Client: The target is an S-adenosyl methyltransferase from Frankiaceae: MLSLVSVLHFVEGDEPYAIVRRLLERLAPGSHLVLSHGTADLDPGAQLIVDSYRQRGLACQFRTRDEVTRLFDGLTLLEPGVQVIHRWRPDGTADGLTDAEVPGYSGVARR

The starting minibinder is: SLSVSIYISVDADDKTLDIEIEESEDGSASVEVEIDYDPKTGEVIVSLKITLNLDGEKIVLKLSMLFDLNKKSLPYAEISIN

Structure prediction before any mutation:
Amino acid sequence: MLSLVSVLHFVEGDEPYAIVRRLLERLAPGSHLVLSHGTADLDPGAQLIVDSYRQRGLACQFRTRDEVTRLFDGLTLLEPGVQVIHRWRPDGTADGLTDAEVPGYSGVARR
Amino acid sequence: SLSVSIYISVDADDKTLDIEIEESEDGSASVEVEIDYDPKTGEVIVSLKITLNLDGEKIVLKLSMLFDLNKKSLPYAEISIN
């Protein structure tokens, strides 16, 4: 099994696709890939986190559902596929909002 | 099997950064950590160099994570291969 949880959004560009491919090539057929990845699809305010990183010269890139799904190209994606994970605790009151965690996507696939 | 697990969190009550690193003992995975703290802002940059040695091929991941000791920050990173 290869597990990459909350790590690939610290790598910009197309490098994450190459990283996943190279690591999977070292595993036996039938091995699983598990990953999670930050996104701004559900909360556009999440882009402020990316902006803070880049303002400091640090690499960060949140990716769309389609971009995250491409990390599983060539694999058998297990049901229910790429899904939203809640690292975010929405509060129904505007004046009672607490610190929010970054929303993300997760998925499981088999080689 | 190759295994590396990295967990980083901020304890806002104690103003501390908790870092837990588990590496495989056979030397197939290693992690180097650099920590930069700015006391003016309370910001911490954790820079990781993760080296995976897979049958003579090296894969190097360089990650930087920004934490604020005064508020919640981006969560931990985890890599495991079994």
């Amino acid at each position: 099994m290869l597990s990459l949880v909350s790590v690939l959004h610290f790598v910009e560009g197309d490098e994450p696709y190459a990283i996943v491919r190279r690591l999977l090539e070292r595993l036996a057929p039938g091995s699983h890939l598990v990953l999670s990845h930050g996104t701004a699809d559900l909360d556009p305010g999440a882009q402020l986190i990316v902006d803070s990183y880049r303002q400091r010269g640090l690499a960060c890139q949140f990716r769309t559902r389609d971009e995250v799904t491409r990390l599983f190209d060539g694999l058998t994606l297990l049901e229910p596929g790429v899904q939203v994970i809640h690292r975010w605790r929405p509060d129904g009151t505007a004046d009672g909002l607490t610190d929010a965690e970054v929303p993300g996507y997760s998925g499981v696939a088999r080689r | 099997s190759l295994s590396v697990s990295i967990y980083i969190s901020v304890d806002a009550d104690d103003k501390t950064l908790d870092i837990e690193i588990e590496e495989s003992e056979d030397g197939s995975a290693s992690v180097e950590v650099e920590i930069d703290y700015d006391p003016k802002t309370g910001e911490v940059i954790v820079s990781l160099k993760i080296t995976l040695n897979l049958d003579g091929e090296k894969i190097v991941l360089k990650l930087s994570m920004l934490f604020d000791l005064n508020k919640k920050s981006l969560p931990y990173a985890e890599i495991s291969i079994n």

All structures and outcomes here come from computed predictions of the interface, not from measurements.

Does the binder edit A77→I favour or disfavour binding?

Consultant: It strongly favours predicted binding. On the binder's sixth strand, A77 only grazes target V5, S6 and V7, whereas isoleucine rests against V7. The pose also shifts, bringing binder Y76 and E78 against target V5, and binder S64 against target L58. The larger, branched hydrophobic side chain probably seats the strand better. This design becomes the parent.

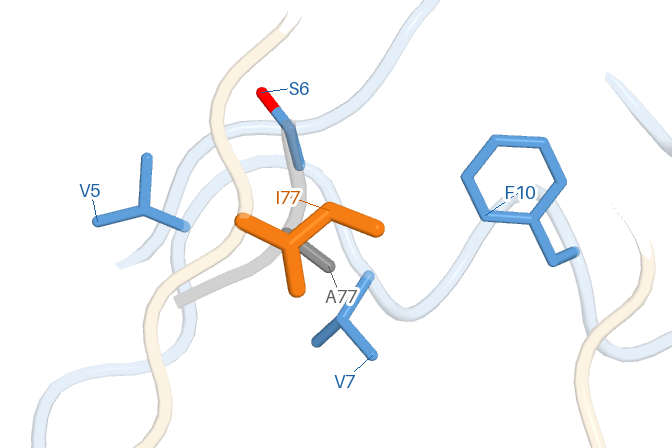
A77→I is shown near target V5, S6, V7 and F10, with the old side chain gray, the new one orange and target residues blue. Each close-up shows one of several predicted models, with close polar atoms joined by dashes; only those that persist from model to model count as bonds in the text.

Client: How would you classify the variant with L66→F and I77→P?

Consultant: Strongly affinity-reducing, by prediction. L66, on the binder's fifth strand, touches target S52, Y53 and R56; phenylalanine loses S52. Proline still meets target V7, but its neighbours Y76 and E78 no longer lie against target V5. Proline lacks an amide hydrogen and may distort the strand, though either edit could be responsible.

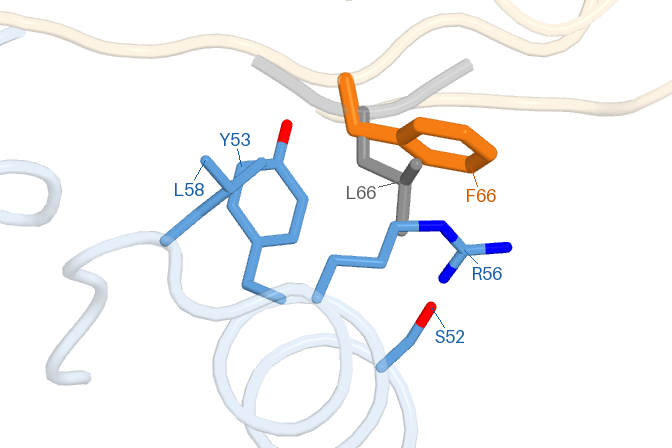
L66→F is shown with target S52, Y53, R56 and L58.

Client: Tell me what L66→N with E78→D does to affinity.

Consultant: It lowers predicted affinity sharply. Asparagine keeps the backbone hydrogen bond and contact with target Y53 but gives up S52 and R56. D78 preserves the glutamate's interactions with target S3 and V5. That suggests the lost leucine packing matters, although aspartate's poor fit in strands may contribute.

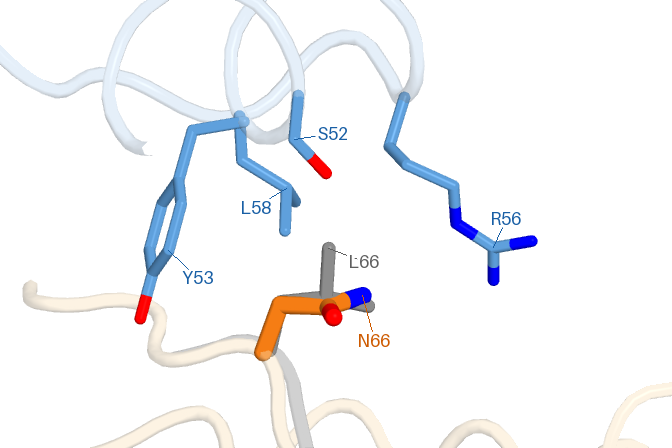
L66→N appears beside target S52, Y53, R56 and L58.

Client: In which direction does S64→K push binding?

Consultant: Downward, in the prediction. Both side chains reach target L58 from the fifth strand, while binder K58 loses its backbone hydrogen bond to target R22. The local contacts do not explain the decline.

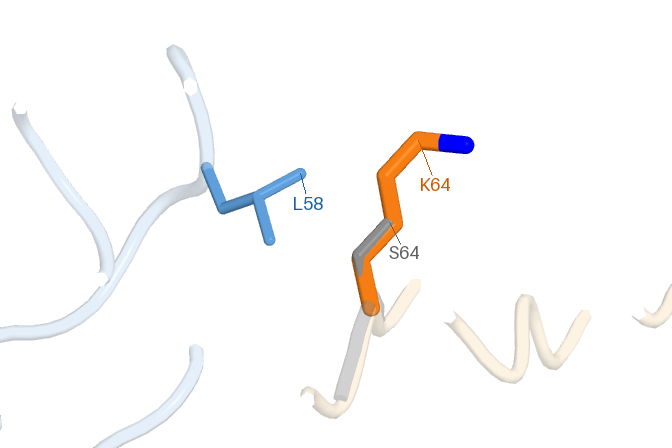
S64→K is drawn next to target L58.

Client: Do I45→F and E57→N together favour binding?

Consultant: They heavily disfavour modelled binding. On the fourth strand, phenylalanine meets target L58 just as isoleucine does. On the fifth, E57's salt bridge to target R22 disappears, and asparagine only skims target R26. Binder L66 also leaves target S52. Removing an acid beside two arginines plausibly hurts, but this step cannot separate the edits.

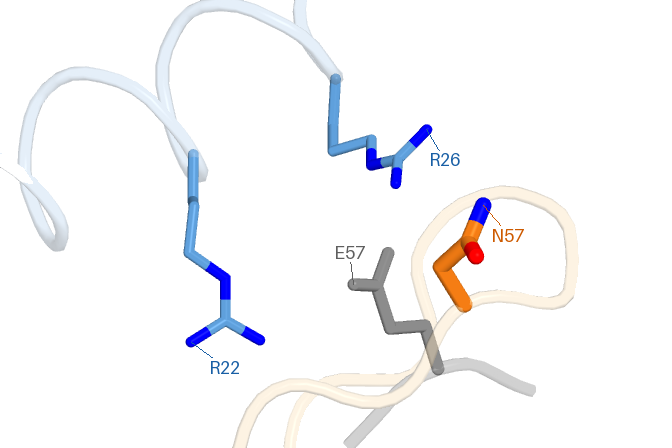
E57→N is shown with target R22 and R26.

Client: How does the variant with D55→E and L61→R classify?

Consultant: As strongly affinity-reducing in the model. D55, in a binder loop, forms a salt bridge with target R26 that the longer glutamate loses. R61 retains the leucine's contact with target I19 and gains a salt bridge to target E15, but brings positive charge near target R22. Repulsion and the lost bridge may outweigh the new pairing.

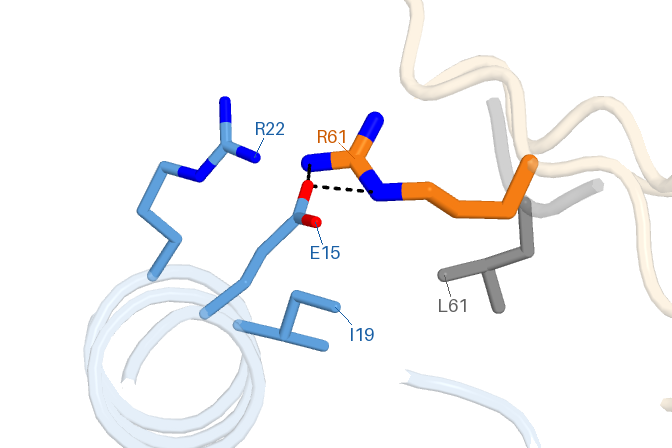
L61→R appears among target E15, I19 and R22.

Client: What do L54→D and L63→K do to affinity?

Consultant: They greatly lower expected affinity. In the parent, L54 lies against target R26 and makes a backbone hydrogen bond to it, while L63 covers target V7 and F10. The variant cannot be placed reliably on the target, so its contacts are unknown. Swapping nonpolar contact residues for charged ones is a likely cause.

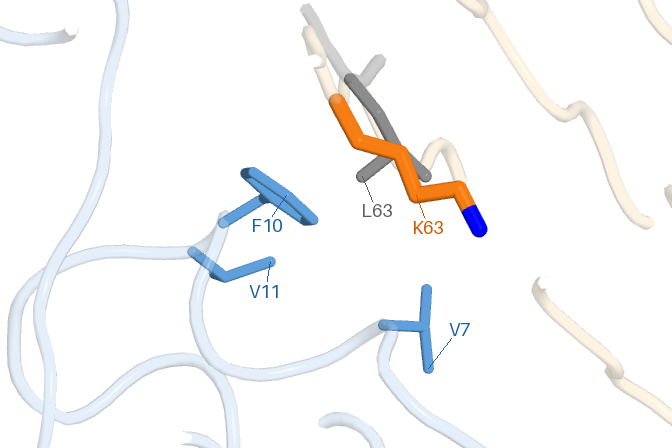
L63→K is drawn with target V7, F10 and V11.

Client: Which way does S80→N push binding?

Consultant: Steeply downward, as computed. Both residues pair with target S3 through the backbone, and elsewhere binder L66 loses target S52. Asparagine is often a poor strand former, but the contacts do not account for so large a drop.

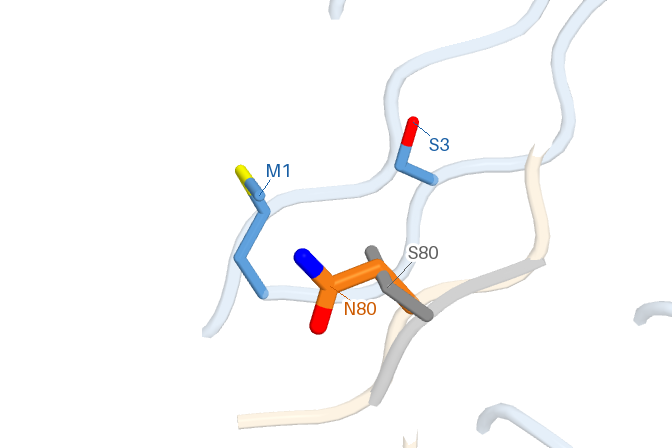
S80→N is shown beside target M1 and S3.

Client: Does E57→R with Y76→M favour or disfavour binding?

Consultant: It strongly disfavours predicted binding. The charge reversal removes the salt bridge to target R22 and sets an arginine near target R26. Methionine makes only glancing contact with target V5, which the tyrosine leans on. Both repulsion and looser packing could contribute.

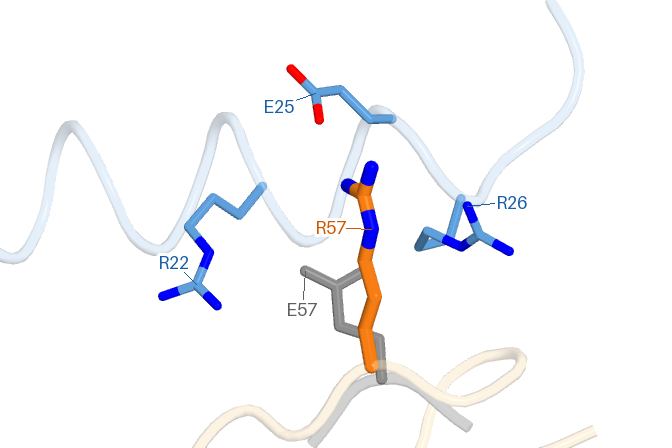
E57→R appears with target R22, E25 and R26.

Client: Classify the variant carrying E43→Y and L63→D.

Consultant: It is predicted to be strongly affinity-reducing. On the fourth strand, tyrosine touches target R56 but cannot replace the glutamate's salt bridge to it. D63 keeps target F10 and loses V7. Putting a carboxylate against that nonpolar patch is probably costly, though its share is uncertain.

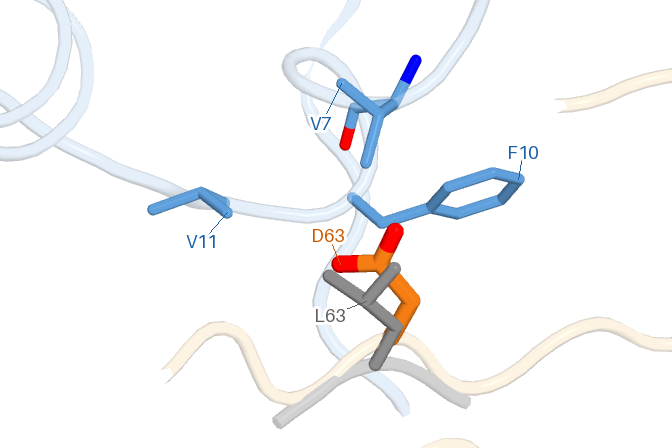
L63→D is shown near target V7, F10 and V11.

Client: Tell me what M65→Y does to affinity.

Consultant: It lowers computed affinity a great deal. Tyrosine still meets target F10 from the fifth strand, but binder L66 loses target S52 and binder I77 loses target V7. The bulky, rigid ring may disturb nearby packing that flexible methionine allows.

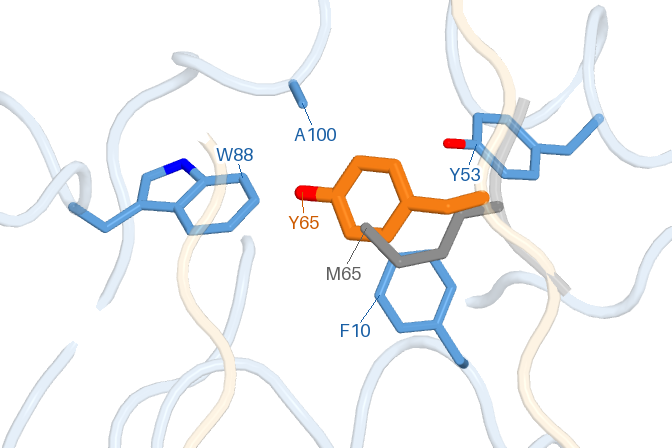
M65→Y is drawn among target F10, Y53, W88 and A100.

Client: In which direction do L74→E and P75→E push binding?

Consultant: Upward, according to the prediction. In the parent, neither of these sixth-strand residues holds a steady target contact. Now E74 lies along target R89 and forms a salt bridge with it, while E75 pairs with target R87. Binder I77 gains target S6, and binder L63 loses target V7. Matching the arginines with acids probably helps, though neither edit can take the credit alone. Both join I77 in the new parent.

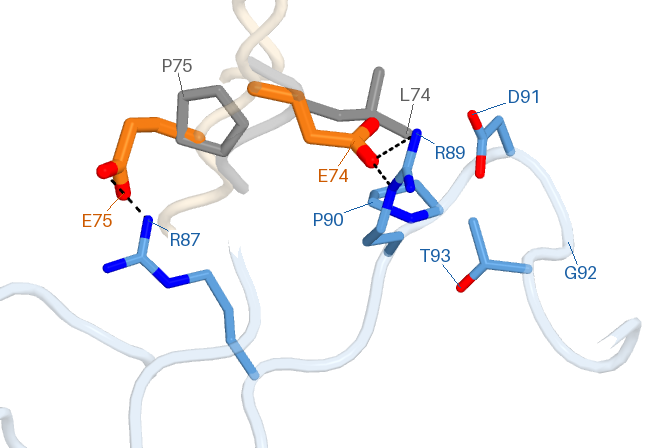
L74→E and P75→E are shown with target R87, R89 and P90.

Client: Do E74→V and E78→K favour or disfavour binding?

Consultant: They do neither; predicted binding is about the same. Valine drops the bridge to target R89. Lysine loses the hydrogen bond to target S3 but keeps the backbone pairing and contact with target V5. Binder S80 gains a hydrogen bond to target S3, and binder D55 meets target R26, which may compensate. The parent stays.

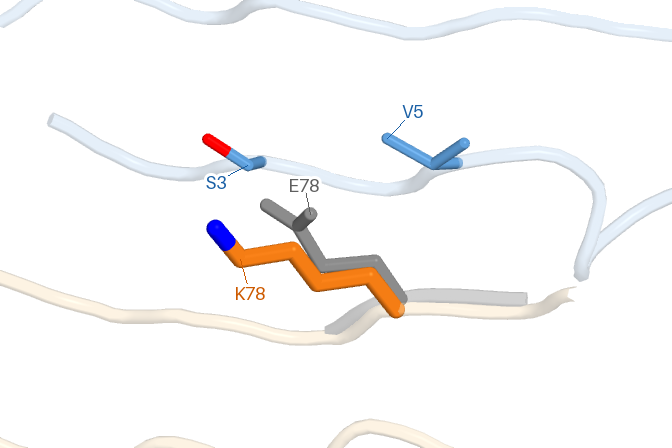
E78→K appears beside target S3 and V5.

Client: How would you classify L66→F combined with E78→P?

Consultant: As strongly affinity-reducing in the model. Phenylalanine again loses target S52. Proline still touches target V5 but loses both the backbone pairing with it and the hydrogen bond to target S3. Binder Y76, I77 and I79 also shed contacts. Disrupted strand pairing is a likely cause, alongside any cost of the phenylalanine.

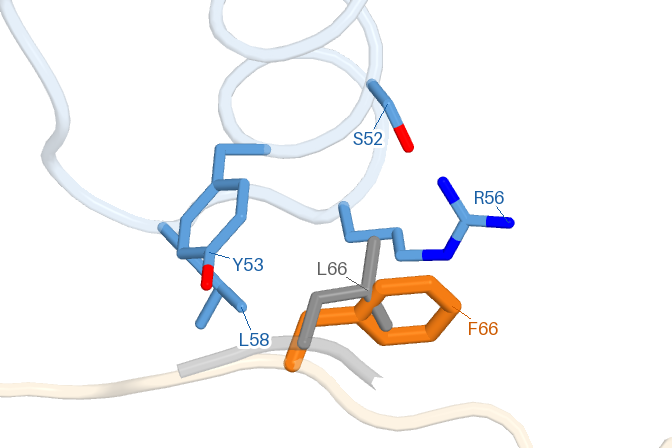
L66→F is drawn near target S52, Y53, R56 and L58.

Client: What do E43→I and L63→Q do to affinity?

Consultant: They lower predicted affinity severely. Isoleucine hardly reaches target R56, so that salt bridge is gone. Glutamine maintains contact with target F10 but offers the ring a more polar partner. As in the earlier step at these positions, the two effects remain entangled.

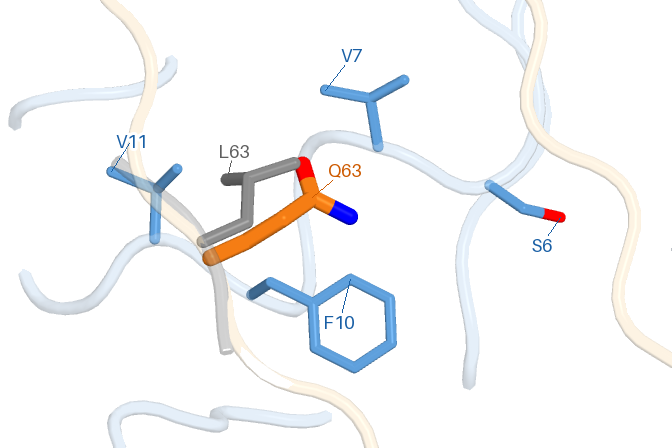
L63→Q is shown with target S6, V7, F10 and V11.

Client: Which way do L61→F and E75→Q push binding?

Consultant: Nowhere much; modelled binding stays put. Phenylalanine takes over the leucine's contact with target I19. Glutamine loses the bridge to target R87, while binder L63 regains target V7. Either both edits are tolerated or their effects cancel, and neither is carried forward.

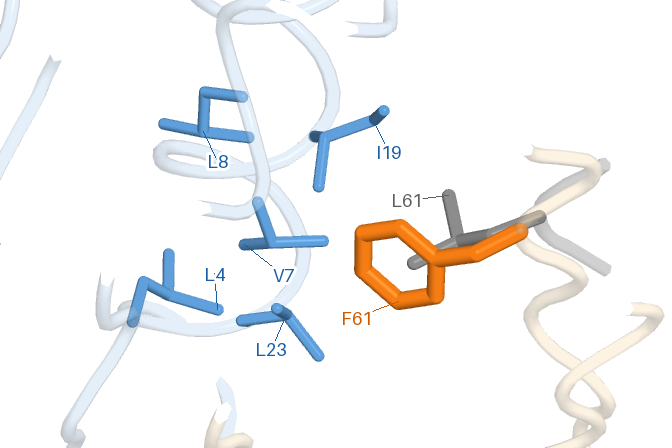
L61→F appears among target L4, V7, I19 and L23.

Client: Does I79→W with I81→A favour binding?

Consultant: It strongly disfavours computed binding. On the sixth strand, tryptophan keeps target L4 and V7 and extends to I19 and L23, but binder L61 loses its own contact with I19. Alanine scarcely reaches target L2, which I81 rests on. The big ring may crowd its neighbour while the alanine leaves a gap.

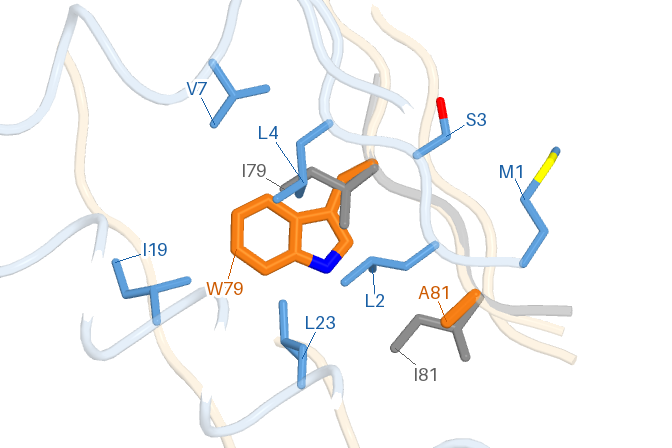
I79→W and I81→A are drawn with target L2, L4, V7, I19 and L23.

Client: Is M65→L affinity-enhancing, affinity-reducing or neutral?

Consultant: Roughly neutral, by prediction. Leucine preserves the contact with target F10, although binder E74 and I77 lose their packing against target R89 and S6, respectively. Compared with tyrosine, a nonpolar side chain of about methionine's size seems easier to accommodate. The parent keeps M65.

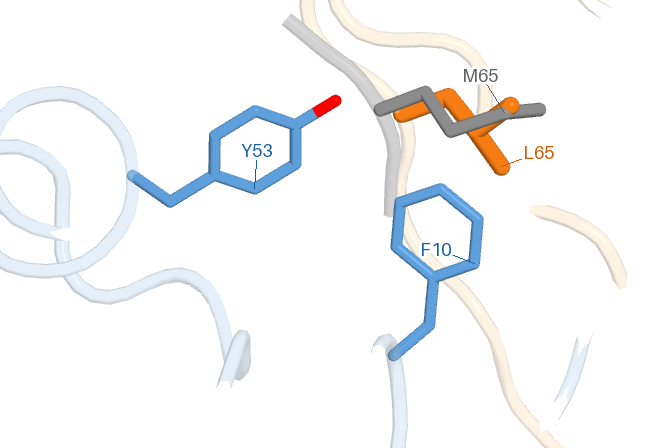
M65→L is shown beside target F10 and Y53.

Client: Tell me what the binder edits K58→Y and E75→Q do to affinity.

Consultant: They leave predicted affinity essentially unchanged. K58 only brushes target R22, whereas Y58 makes a backbone hydrogen bond to it. Glutamine again gives up the bridge to target R87, suggesting that this pairing is dispensable or readily offset. The parent is retained.

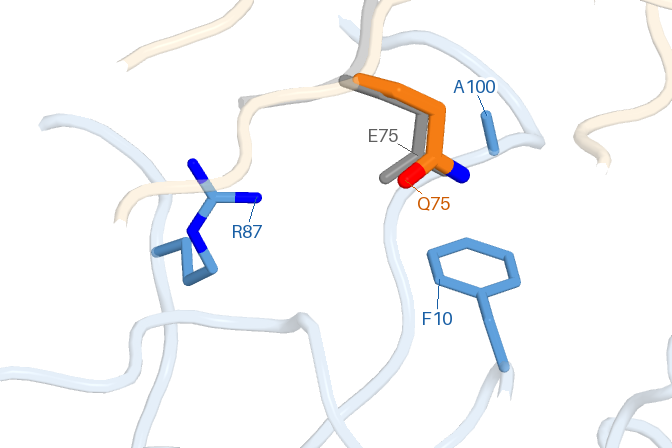
E75→Q appears with target F10, R87 and A100.

Client: Which design is best overall?

Consultant: The one carrying A77→I, L74→E and P75→E. It is predicted to bind far better than the start, and its interface is confidently modelled. Its sequence is: SLSVSIYISVDADDKTLDIEIEESEDGSASVEVEIDYDPKTGEVIVSLKITLNLDGEKIVLKLSMLFDLNKKSEEYIEISIN

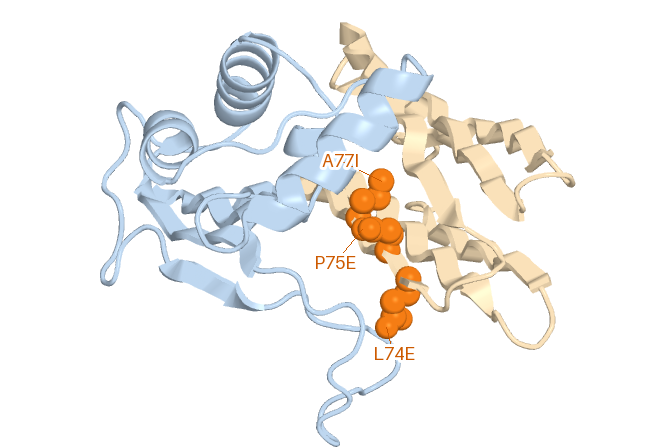
The whole final complex is shown with the target pale blue, the binder pale orange and the side chains that differ from the start as orange spheres.

Client: What does this target want from a binder?

Consultant: The predictions favour a strand whose positions 78, 80 and 82 pair through the backbone with target V5, S3 and M1. Alternating with them, isoleucines at 77, 79 and 81 cover target V7, L4 and L2, with I77 the only gain traced to a single edit. Alongside, the favoured design has nonpolar side chains: leucine or perhaps phenylalanine at 61 for target I19, leucine at 63 and methionine or leucine at 65 for target F10, and leucine at 66 for target S52, Y53 and R56.

Around that core, the predictions favour acids facing arginines: binder E43 at target R56, D55 and E57 near target R22 and R26, and E74 and E75 at target R89 and R87. Either of those last two bridges can go without clear cost in the combinations tried.

The single edits argue against lysine at binder position 64, tyrosine at 65 and asparagine at 80. The paired edits, less conclusively, warn against proline at 77 or 78, charged or polar replacements for the interface leucines, phenylalanine at 66, removing the acid at 43 or 57, and combining a much larger residue at 79 with a much smaller one at 81.